# Fitting an antibody to an S1 motif protein

How does an antibody grip a surface where greasy side chains, opposite charges and exposed backbone lie side by side? Burying hydrocarbon is generally favorable, but every polar group pulled out of water needs a new partner. That was the problem posed by a patch of strands and loops on an S1 motif domain-containing protein from Chromobacterium. All structures and binding effects here were computed, not measured.

The target: MPGPWQRESVKDGIRLNADVLSIRQTGLLVNQVPMMRLELKVWQDGFSRELTIEQLIDLGNMPRAGEKVEIMVDRHDPSRASYLRLAPAGDAPATRFP

The starting antibody Fv, numbered sequentially along each chain: VH: QVQLVQSGAEVKKPGASVKVSCKASGYTFTGYIIHWVRQAPGQGLEWIGYIDTASDKTYYNQKFKNRVTMTRDTSTSTAYMELSRLRSEDTAVYYCARSPLWSGFPPKAMNIWGQGTTLTVSS VL: DIQMTQSPSSLSASVGDRVTITCKASQSVSKGSTSYLNWYQQKPGKAPKLLIYAASNLFSGVPSRFSGSGSGTDFTLTISPVQAEDFATYYCQQGGSREVTFGAGTKLELK

Structure prediction before any mutation:
Amino acid sequence: MPGPWQRESVKDGIRLNADVLSIRQTGLLVNQVPMMRLELKVWQDGFSRELTIEQLIDLGNMPRAGEKVEIMVDRHDPSRASYLRLAPAGDAPATRFP
Amino acid sequence: QVQLVQSGAEVKKPGASVKVSCKASGYTFTGYIIHWVRQAPGQGLEWIGYIDTASDKTYYNQKFKNRVTMTRDTSTSTAYMELSRLRSEDTAVYYCARSPLWSGFPPKAMNIWGQGTTLTVSS
Amino acid sequence: DIQMTQSPSSLSASVGDRVTITCKASQSVSKGSTSYLNWYQQKPGKAPKLLIYAASNLFSGVPSRFSGSGSGTDFTLTISPVQAEDFATYYCQQGGSREVTFGAGTKLELK
């Protein structure tokens, strides 16, 4: 049953890398899954911006502050994003200045 | 890989026109602004204008407003800049460069540049 | 139209030095907390490369010896310590108005 406290996840968008600046529990649990508040540094085209999201995150997929993650950002609303997973080591699309 | 590849060098007489192309690859063309910037020999960078590749809306430096036309073809991911009534002072390298067009309001920072197109205008 | 004044027009430095380049806008290029001021490096025969955006943000892949600061009308690019590959011309650029303008450039030369 969708309630006003469940945010719609971004399913179709742009996959981007982000750094987790901070993460904390909000205190809300849904079916024993905690609602987490993440402050992210989102990278796109070599630029960064800060973005805050709240999302239910399964304990088996929980990121920590300082970790690199993948997110999905809505194509039309860049303030809407979903955390996907920890970024794979060595596979992160890094723009390196030659 | 993200790149902008420009058309080759041009030599023109005063009074002629030139049209420089800028082909984008490796990214979604209509998600970005394309700027045109020139640099005369031994001189600094001079902004000519930009085109919003999605809307076709243009904005020109007033210095060039009556002589420049910027267009784009979304089917080929190519931007164009045409400069008319050429003068010897138009001799320069002409660059295309892109900046992001997303609602984070990036500061018109030009993160990818073409290789440049040399224009020589001589009598 | 916003004019950008860079100083100095050129300077000499040795590898290891701290270098400061300034850029002054004829009117504010800041809106709220965002300053629409960018810095570029250009080597002869090459297109410019973005170093710093929005006054103080390091573009991805740019070494941390480059830093930017300032707000409103007054901005600074600092290189510390200068490396051999940093000898080049540096431009500031404002994007806070509809017309984009560049500074005249600062040439950093090996002493």
């Amino acid at each position: 049953m969708p309630g006003p406290w469940q945010r719609e996840s971004v399913k179709d968008g742009i996959r981007l890398n982000a750094d987790v600046l901070s993460i904390r529990q909000t205190g809300l649990l849904v079916n024993q899954v905690p609602m987490m508040r993440l402050e992210l540094k989102v990278w796109q085209d070599g630029f960064s911006r800060e973005l805050t999201i709240e999302q239910l995150i399964d304990l088996g997929n929980m990121p920590r502050a300082g970790e690199k993650v993948e997110i999905m950002v809505d194509r039309h609303d860049p303030s809407r994003a979903s955390y996907l997973r920890l970024a794979p080591a060595g596979d992160a699309p890094a723009t390196r200045f030659p | 890989q993200v790149q902008l590849v420009q058309s080759g060098a041009e030599v023109k007489k005063p009074g002629a026109s030139v049209k420089v192309s800028c082909k984008a690859s490796g990214y979604t063309f209509t998600g970005y602004i394309i700027h045109w910037v020139r640099q005369a020999p031994g001189q600094g960078l001079e902004w000519i204008g930009y085109i919003d590749t999605a809307s076709d809306k243009t904005y020109y430096n007033q210095k060039f407003k009556n002589r420049v036309t910027m267009t784009r073809d979304t089917s080929t991911s190519t931007a164009y800049m045409e400069l008319s009534r050429l003068r010897s002072e138009d001799t320069a390298v002409y660059y295309c460069a892109r900046s992001p067009l997303w609602s984070g309001f990036p500061p018109k920072a030009m993160n990818i540049w073409g290789q440049g197109t040399t224009l020589t205008v001589s009598s | 139209d916003i004019q950008m004044t860079q100083s100095p027009s050129s300077l000499s430095a040795s590898v290891g030095d701290r270098v400061t380049i300034t850029c002054k806008a004829s009117q504010s290029v800041s809106k709220g907390s965002t300053s629409y001021l960018n810095w570029y490096q250009q080597k002869p025969g090459k297109a410019p490369k973005l170093l710093i955006y929005a006054a103080s943000n390091l573009f991805s892949g740019v070494p941390s010896r480059f830093s930017g600061s300032g707000s409103g009308t007054d901005f600074t690019l600092t290189i510390s310590p200068v490396q051999a590959e940093d000898f080049a011309t540096y431009y500031c650029q404002q994007g806070g108005s509809r017309e984009v303008t560049f500074g005249a450039g600062t040439k950093l030369e090996l002493k």

At the outset, target F47 lay against heavy P100, A109 and N111 and light L50, Y53 and F59. Heavy R98 formed a salt bridge with target D45, while light Y53 and S60 hydrogen-bonded to nearby target backbone. Each mutant was built on the current lead, the best design up to that point, and compared with it.

## Heavy W102N/G104D/F105W

Swapping in heavy W102N/G104D/F105W gave a stronger predicted binder. Within CDR-H3, position 102 let go of target Q44, and D104 found no lasting partner. W105, whose indole has a donor that phenylalanine lacks, hydrogen-bonded to the backbone of target S48. That bond may have helped, although the whole antibody also shifted. This mutant became the current lead.

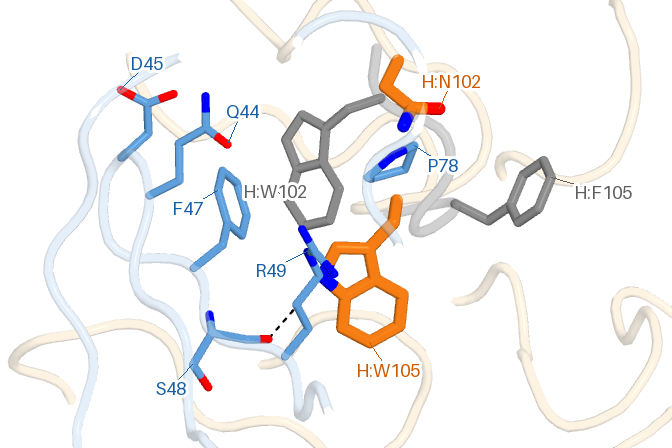
Heavy W102N/F105W near target Q44 and S48, with old side chains gray, new ones orange and target residues blue. Dashes in these pictures mark polar contacts in a single prediction; some don't hold up in repeat predictions, and the text doesn't count them.

## Heavy I33D/T53P/N102W/W105Y

Mutant heavy I33D/T53P/N102W/W105Y was predicted to be affinity-lowering. Of the residues replaced, only W105 had held the target steadily, through the S48 backbone. The mutant could not be placed reliably, so the cause stayed open, and it was dropped.

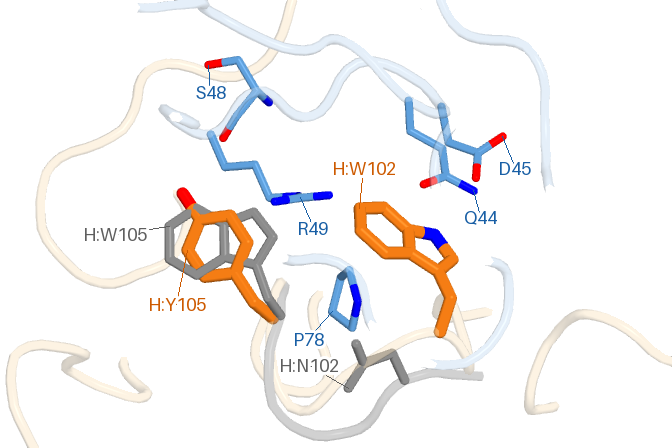
Heavy N102W/W105Y, laid onto the earlier design's pose, near target Q44, S48 and R49.

## Heavy G31Y/L101I

With heavy G31Y/L101I, the modelled complex seemed more loosely bound. Neither G31 in CDR-H1 nor L101 in CDR-H3 had made a lasting contact, and the mutant's placement was uncertain, so contacts offered no explanation. The current lead stood.

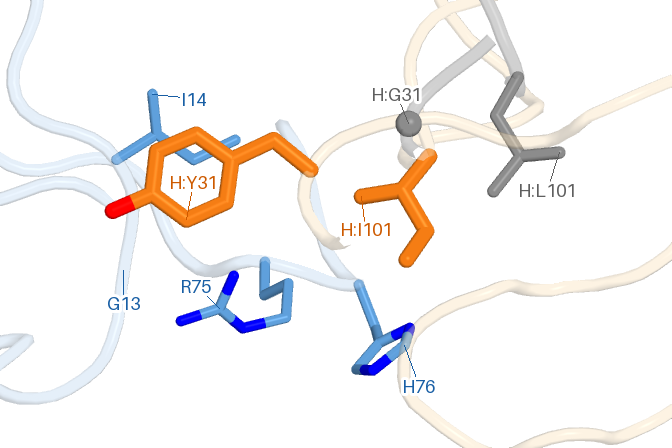
Heavy G31Y/L101I beside target I14 and R75.

## Heavy G31Y/L101I/N102W/N111D

Introducing heavy G31Y/L101I/N102W/N111D made the antibody a stronger binder in the prediction. It settled into a new position, where heavy Y31 lay against target I14 and hydrogen-bonded to the R15 backbone, while its own backbone bonded to target Q44. Heavy W102 nestled among target I14, L16, V73, R75, H76 and P78, bonding to the backbone of D74 and R75. Heavy I101 only grazed the target, and heavy D111 traded a hydrogen bond with target D45 for an awkward meeting of negative charges.

Since G31Y/L101I alone had fared worse, adding N102W/N111D made the difference. The tryptophan looked the likelier contributor, though its earlier appearance in a losing mutant suggested that it depended on its neighbors. All four substitutions were kept.

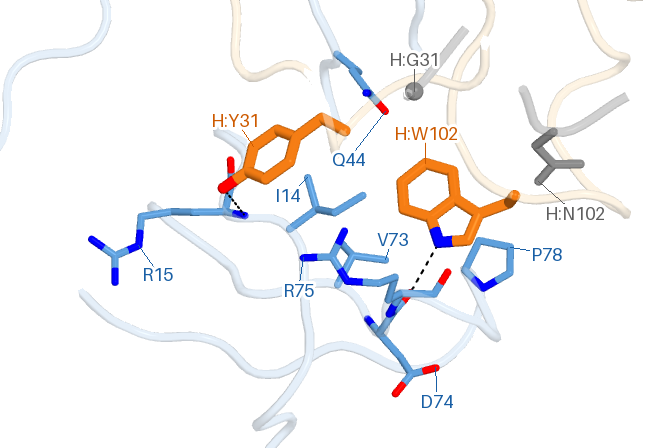
Heavy N102W/G31Y with target I14, R15, Q44, D74 and R75.

## Heavy Y31D/I33L/D104G/W105F

Mutant heavy Y31D/I33L/D104G/W105F was computed to be sharply affinity-lowering and was discarded. In the current lead, heavy Y31 covered target I14, and heavy W105 now rested on target R49 and P78. Shrinking both plausibly sacrificed packing, but no dependable structure emerged to confirm it.

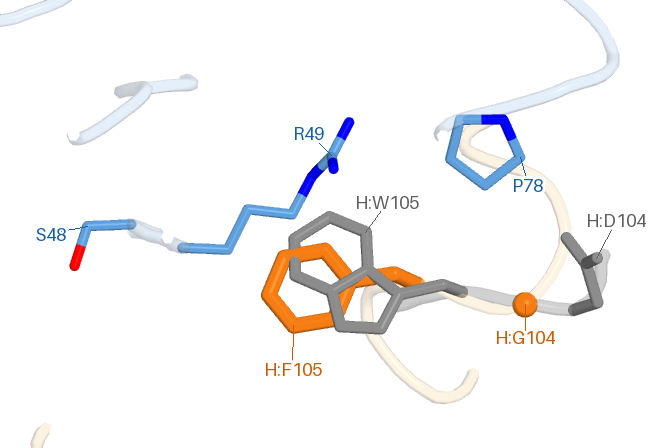
Heavy W105F/D104G near target S48, R49 and P78.

## Heavy P106A and light F59L

With heavy P106A and light F59L, the predicted complex seemed more tightly bound. Heavy A106 reached target F47, which the proline had not, while light L59 preserved the packing against target G46 and F47. Heavy I101 gained packing on target R75, though heavy P100 left Q44 and heavy W102 left H76. Removing the rigid proline may have let CDR-H3 settle. Both substitutions went forward.

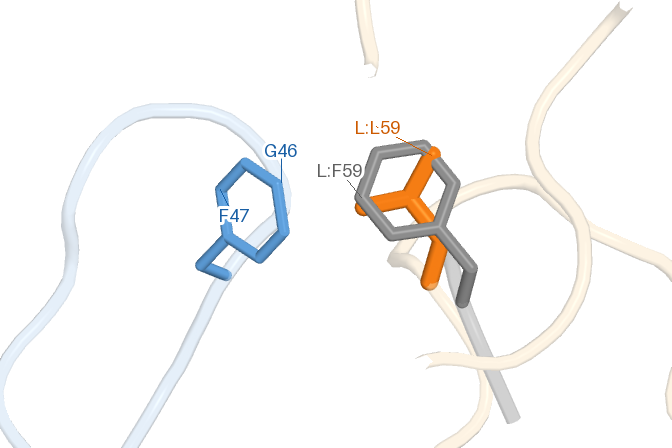
Light F59L beside target G46 and F47.

## Heavy I33L and light L59Y

Swapping in heavy I33L and light L59Y strengthened predicted binding. Heavy L33 had no stable contact, and light Y59 covered target G46 and F47 just as leucine had. The contacts did not explain the gain, but both substitutions entered the current lead.

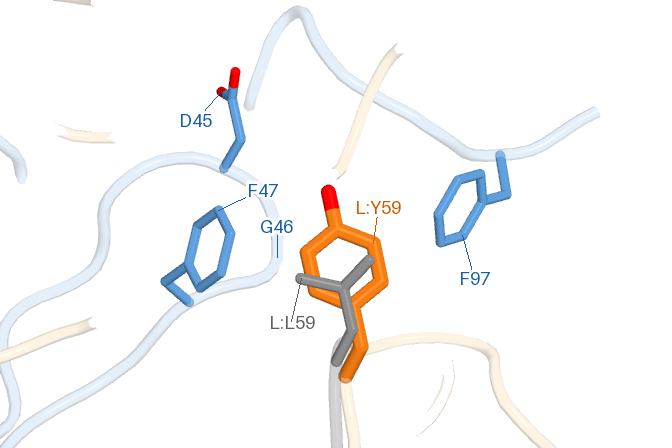
Light L59Y beside target G46 and F47.

## Heavy Y31F and light S60N

The mutant carrying heavy Y31F and light S60N was predicted to lower affinity greatly. Heavy F31 still touched target I14, but the hydrogen bonds to R15 and Q44 vanished. Heavy I101 also lost target I14, and heavy W102 lost its bond to target D74. Light N60 kept the backbone bond to target G46 and added packing on W43, so suspicion fell mainly on the missing tyrosine hydroxyl. Neither substitution was kept.

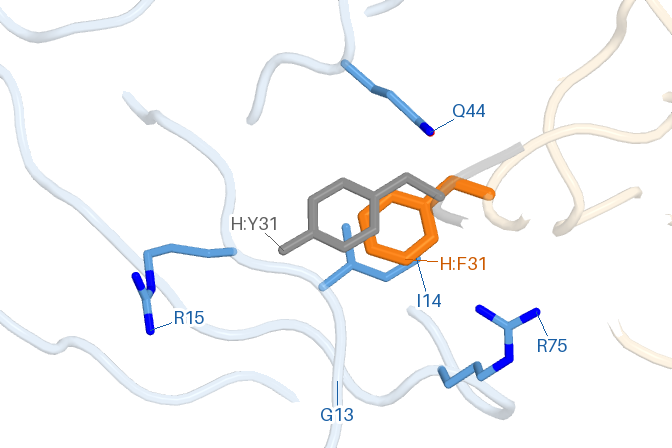
Heavy Y31F with target I14, R15 and Q44.

## Heavy I101L/W105Y/D111N

With heavy I101L/W105Y/D111N, the modelled complex seemed far looser. In the current lead, heavy I101 touched target I14 and R75, and heavy W105 by now spanned target L16, V42, R49, V73 and P78. Disturbing that packing may have outweighed any relief of repulsion near target D45, though the mutant's geometry was unresolved. The current lead stayed.

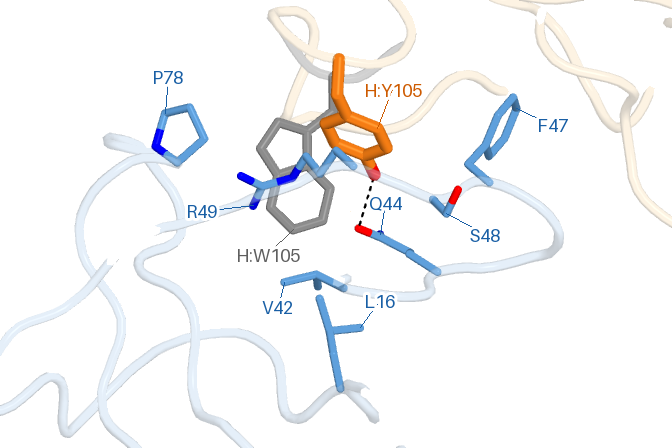
Heavy W105Y among target L16, V42, R49 and P78.

## Heavy Y32P/W105Y

Introducing heavy Y32P/W105Y left a much weaker predicted binder. Heavy Y32 had leaned on target Q44 and hydrogen-bonded to D45, a bond that proline could not donate, and position 105 again lost its broad indole. Either could have hurt, and no trustworthy structure was available. Both were dropped.

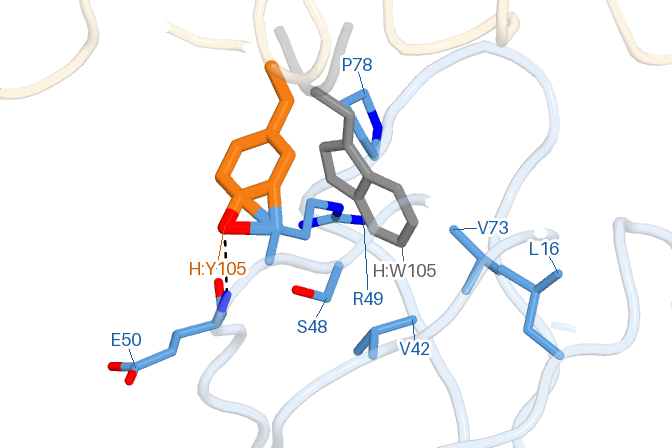
Heavy W105Y near target L16, V42, V73 and P78.

## Heavy Y31F/A106L and light Y59P

The mutant combining heavy Y31F/A106L with light Y59P was computed to be strongly affinity-lowering. It removed the heavy Y31 hydroxyl, added bulk beside target F47 and put proline where CDR-L2 met target G46. With no reliable placement, each remained a suspect, and none was retained.

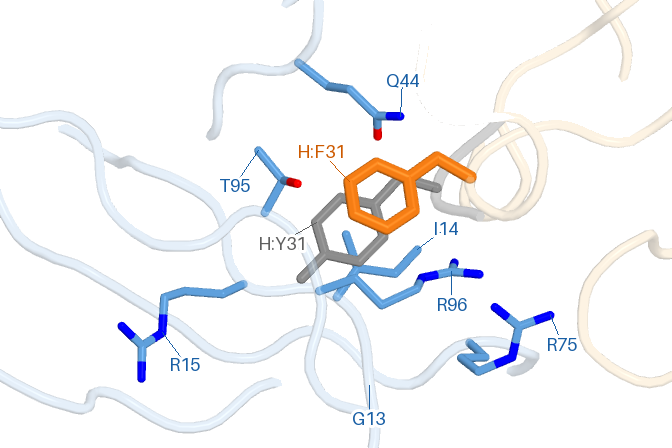
Heavy Y31F near target I14, R15 and Q44.

## Heavy T53P/A54D/S103P and light Y59L

With heavy T53P/A54D/S103P and light Y59L, the computed complex seemed more tightly bound. Heavy A54 in CDR-H2 had merely brushed target R75, whereas aspartate lay against it and formed a salt bridge. Neither proline made a lasting contact, and light L59 still covered target G46 and F47. The charge pair was the most visible explanation, though it was never tested alone. This mutant became the current lead.

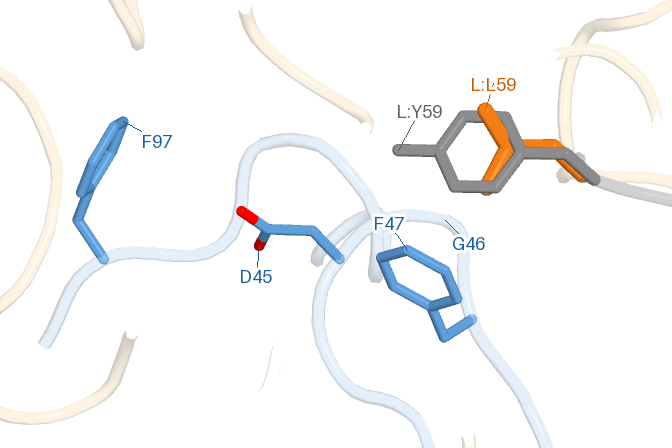
Light Y59L next to target G46 and F47.

## Heavy I101L/A106L

Swapping in heavy I101L/A106L greatly weakened predicted binding. Heavy L101, branched farther from the backbone than isoleucine, lost target R75 and scarcely reached I14. Heavy L106 still met target F47, but light S60 came away from target G46, as though the added bulk had wedged that edge open. The mutant was set aside.

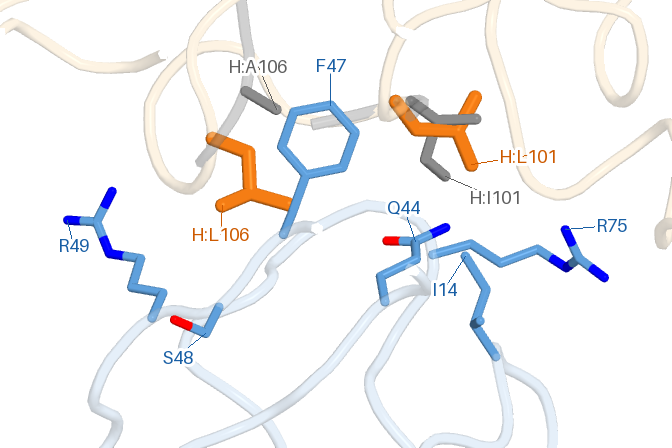
Heavy A106L/I101L with target I14, F47 and R75.

## Heavy Y27F and light Y53H/S60K

The mutant bearing heavy Y27F and light Y53H/S60K was predicted to be severely affinity-lowering. Light H53 kept target F47 but lost the bond to the S48 backbone, and light K60 released target G46. Heavy W105 exchanged target V73 and P78 for S48, while heavy position 27 remained without a partner. The lost backbone bonds probably contributed. Nothing was carried forward.

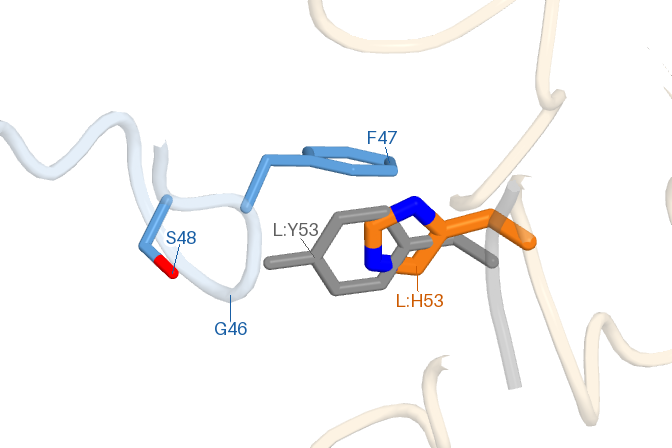
Light Y53H beside target G46, F47 and S48.

## Heavy A109F/D111W

With heavy A109F/D111W, the modelled complex seemed much more loosely bound. Both rings reached target D45, and the repulsion there disappeared. However, heavy W111 left target F47 for F97, light L50 also lost F47, and hydrogen bonds broke from heavy Y32 to target D45 and from light Y53 to target S48. The rings apparently crowded a snug region, and the current lead was retained.

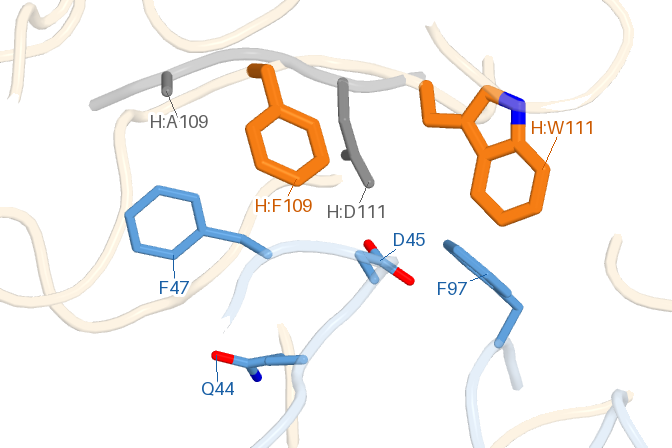
Heavy D111W/A109F near target D45, F47 and F97.

## The overall best design and what the target wanted

The best design came from the heavy T53P/A54D/S103P and light Y59L step. It had a confidently modelled interface and was predicted to bind far better than the start. Altogether it carried heavy G31Y/I33L/T53P/A54D/L101I/S103P/G104D/F105W/P106A/N111D and light F59L, with heavy W102 restored.

Its sequence: VH: QVQLVQSGAEVKKPGASVKVSCKASGYTFTYYLIHWVRQAPGQGLEWIGYIDPDSDKTYYNQKFKNRVTMTRDTSTSTAYMELSRLRSEDTAVYYCARSPIWPDWAPKAMDIWGQGTTLTVSS VL: DIQMTQSPSSLSASVGDRVTITCKASQSVSKGSTSYLNWYQQKPGKAPKLLIYAASNLLSGVPSRFSGSGSGTDFTLTISPVQAEDFATYYCQQGGSREVTFGAGTKLELK

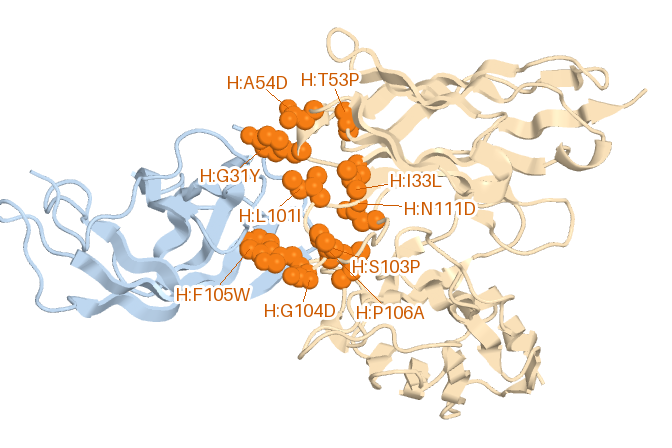
The final complex, with the target pale blue, the binder pale orange and side chains that differ from the start as orange spheres.

So what did this target want? Substitutions always came in groups, so each lesson was an inference. The predictions favored tryptophans at heavy 102 and 105 over target L16, V73 and P78, with isoleucine at heavy 101 against target I14. They favored tyrosines that both packed and hydrogen-bonded at heavy 31, heavy 32 and light 53, and complementary charges, with heavy R98 facing target D45 and heavy D52 and D54 facing target R75.

Around target G46 and F47, they favored alanines at heavy 106 and 109 and an intact backbone bond from light S60, while light 59 accepted leucine or an aromatic ring. The changes to avoid, by these predictions, were stripping bonded hydroxyls, shrinking heavy W105, putting proline at heavy 32 or light 59, and forcing bulk around target F47.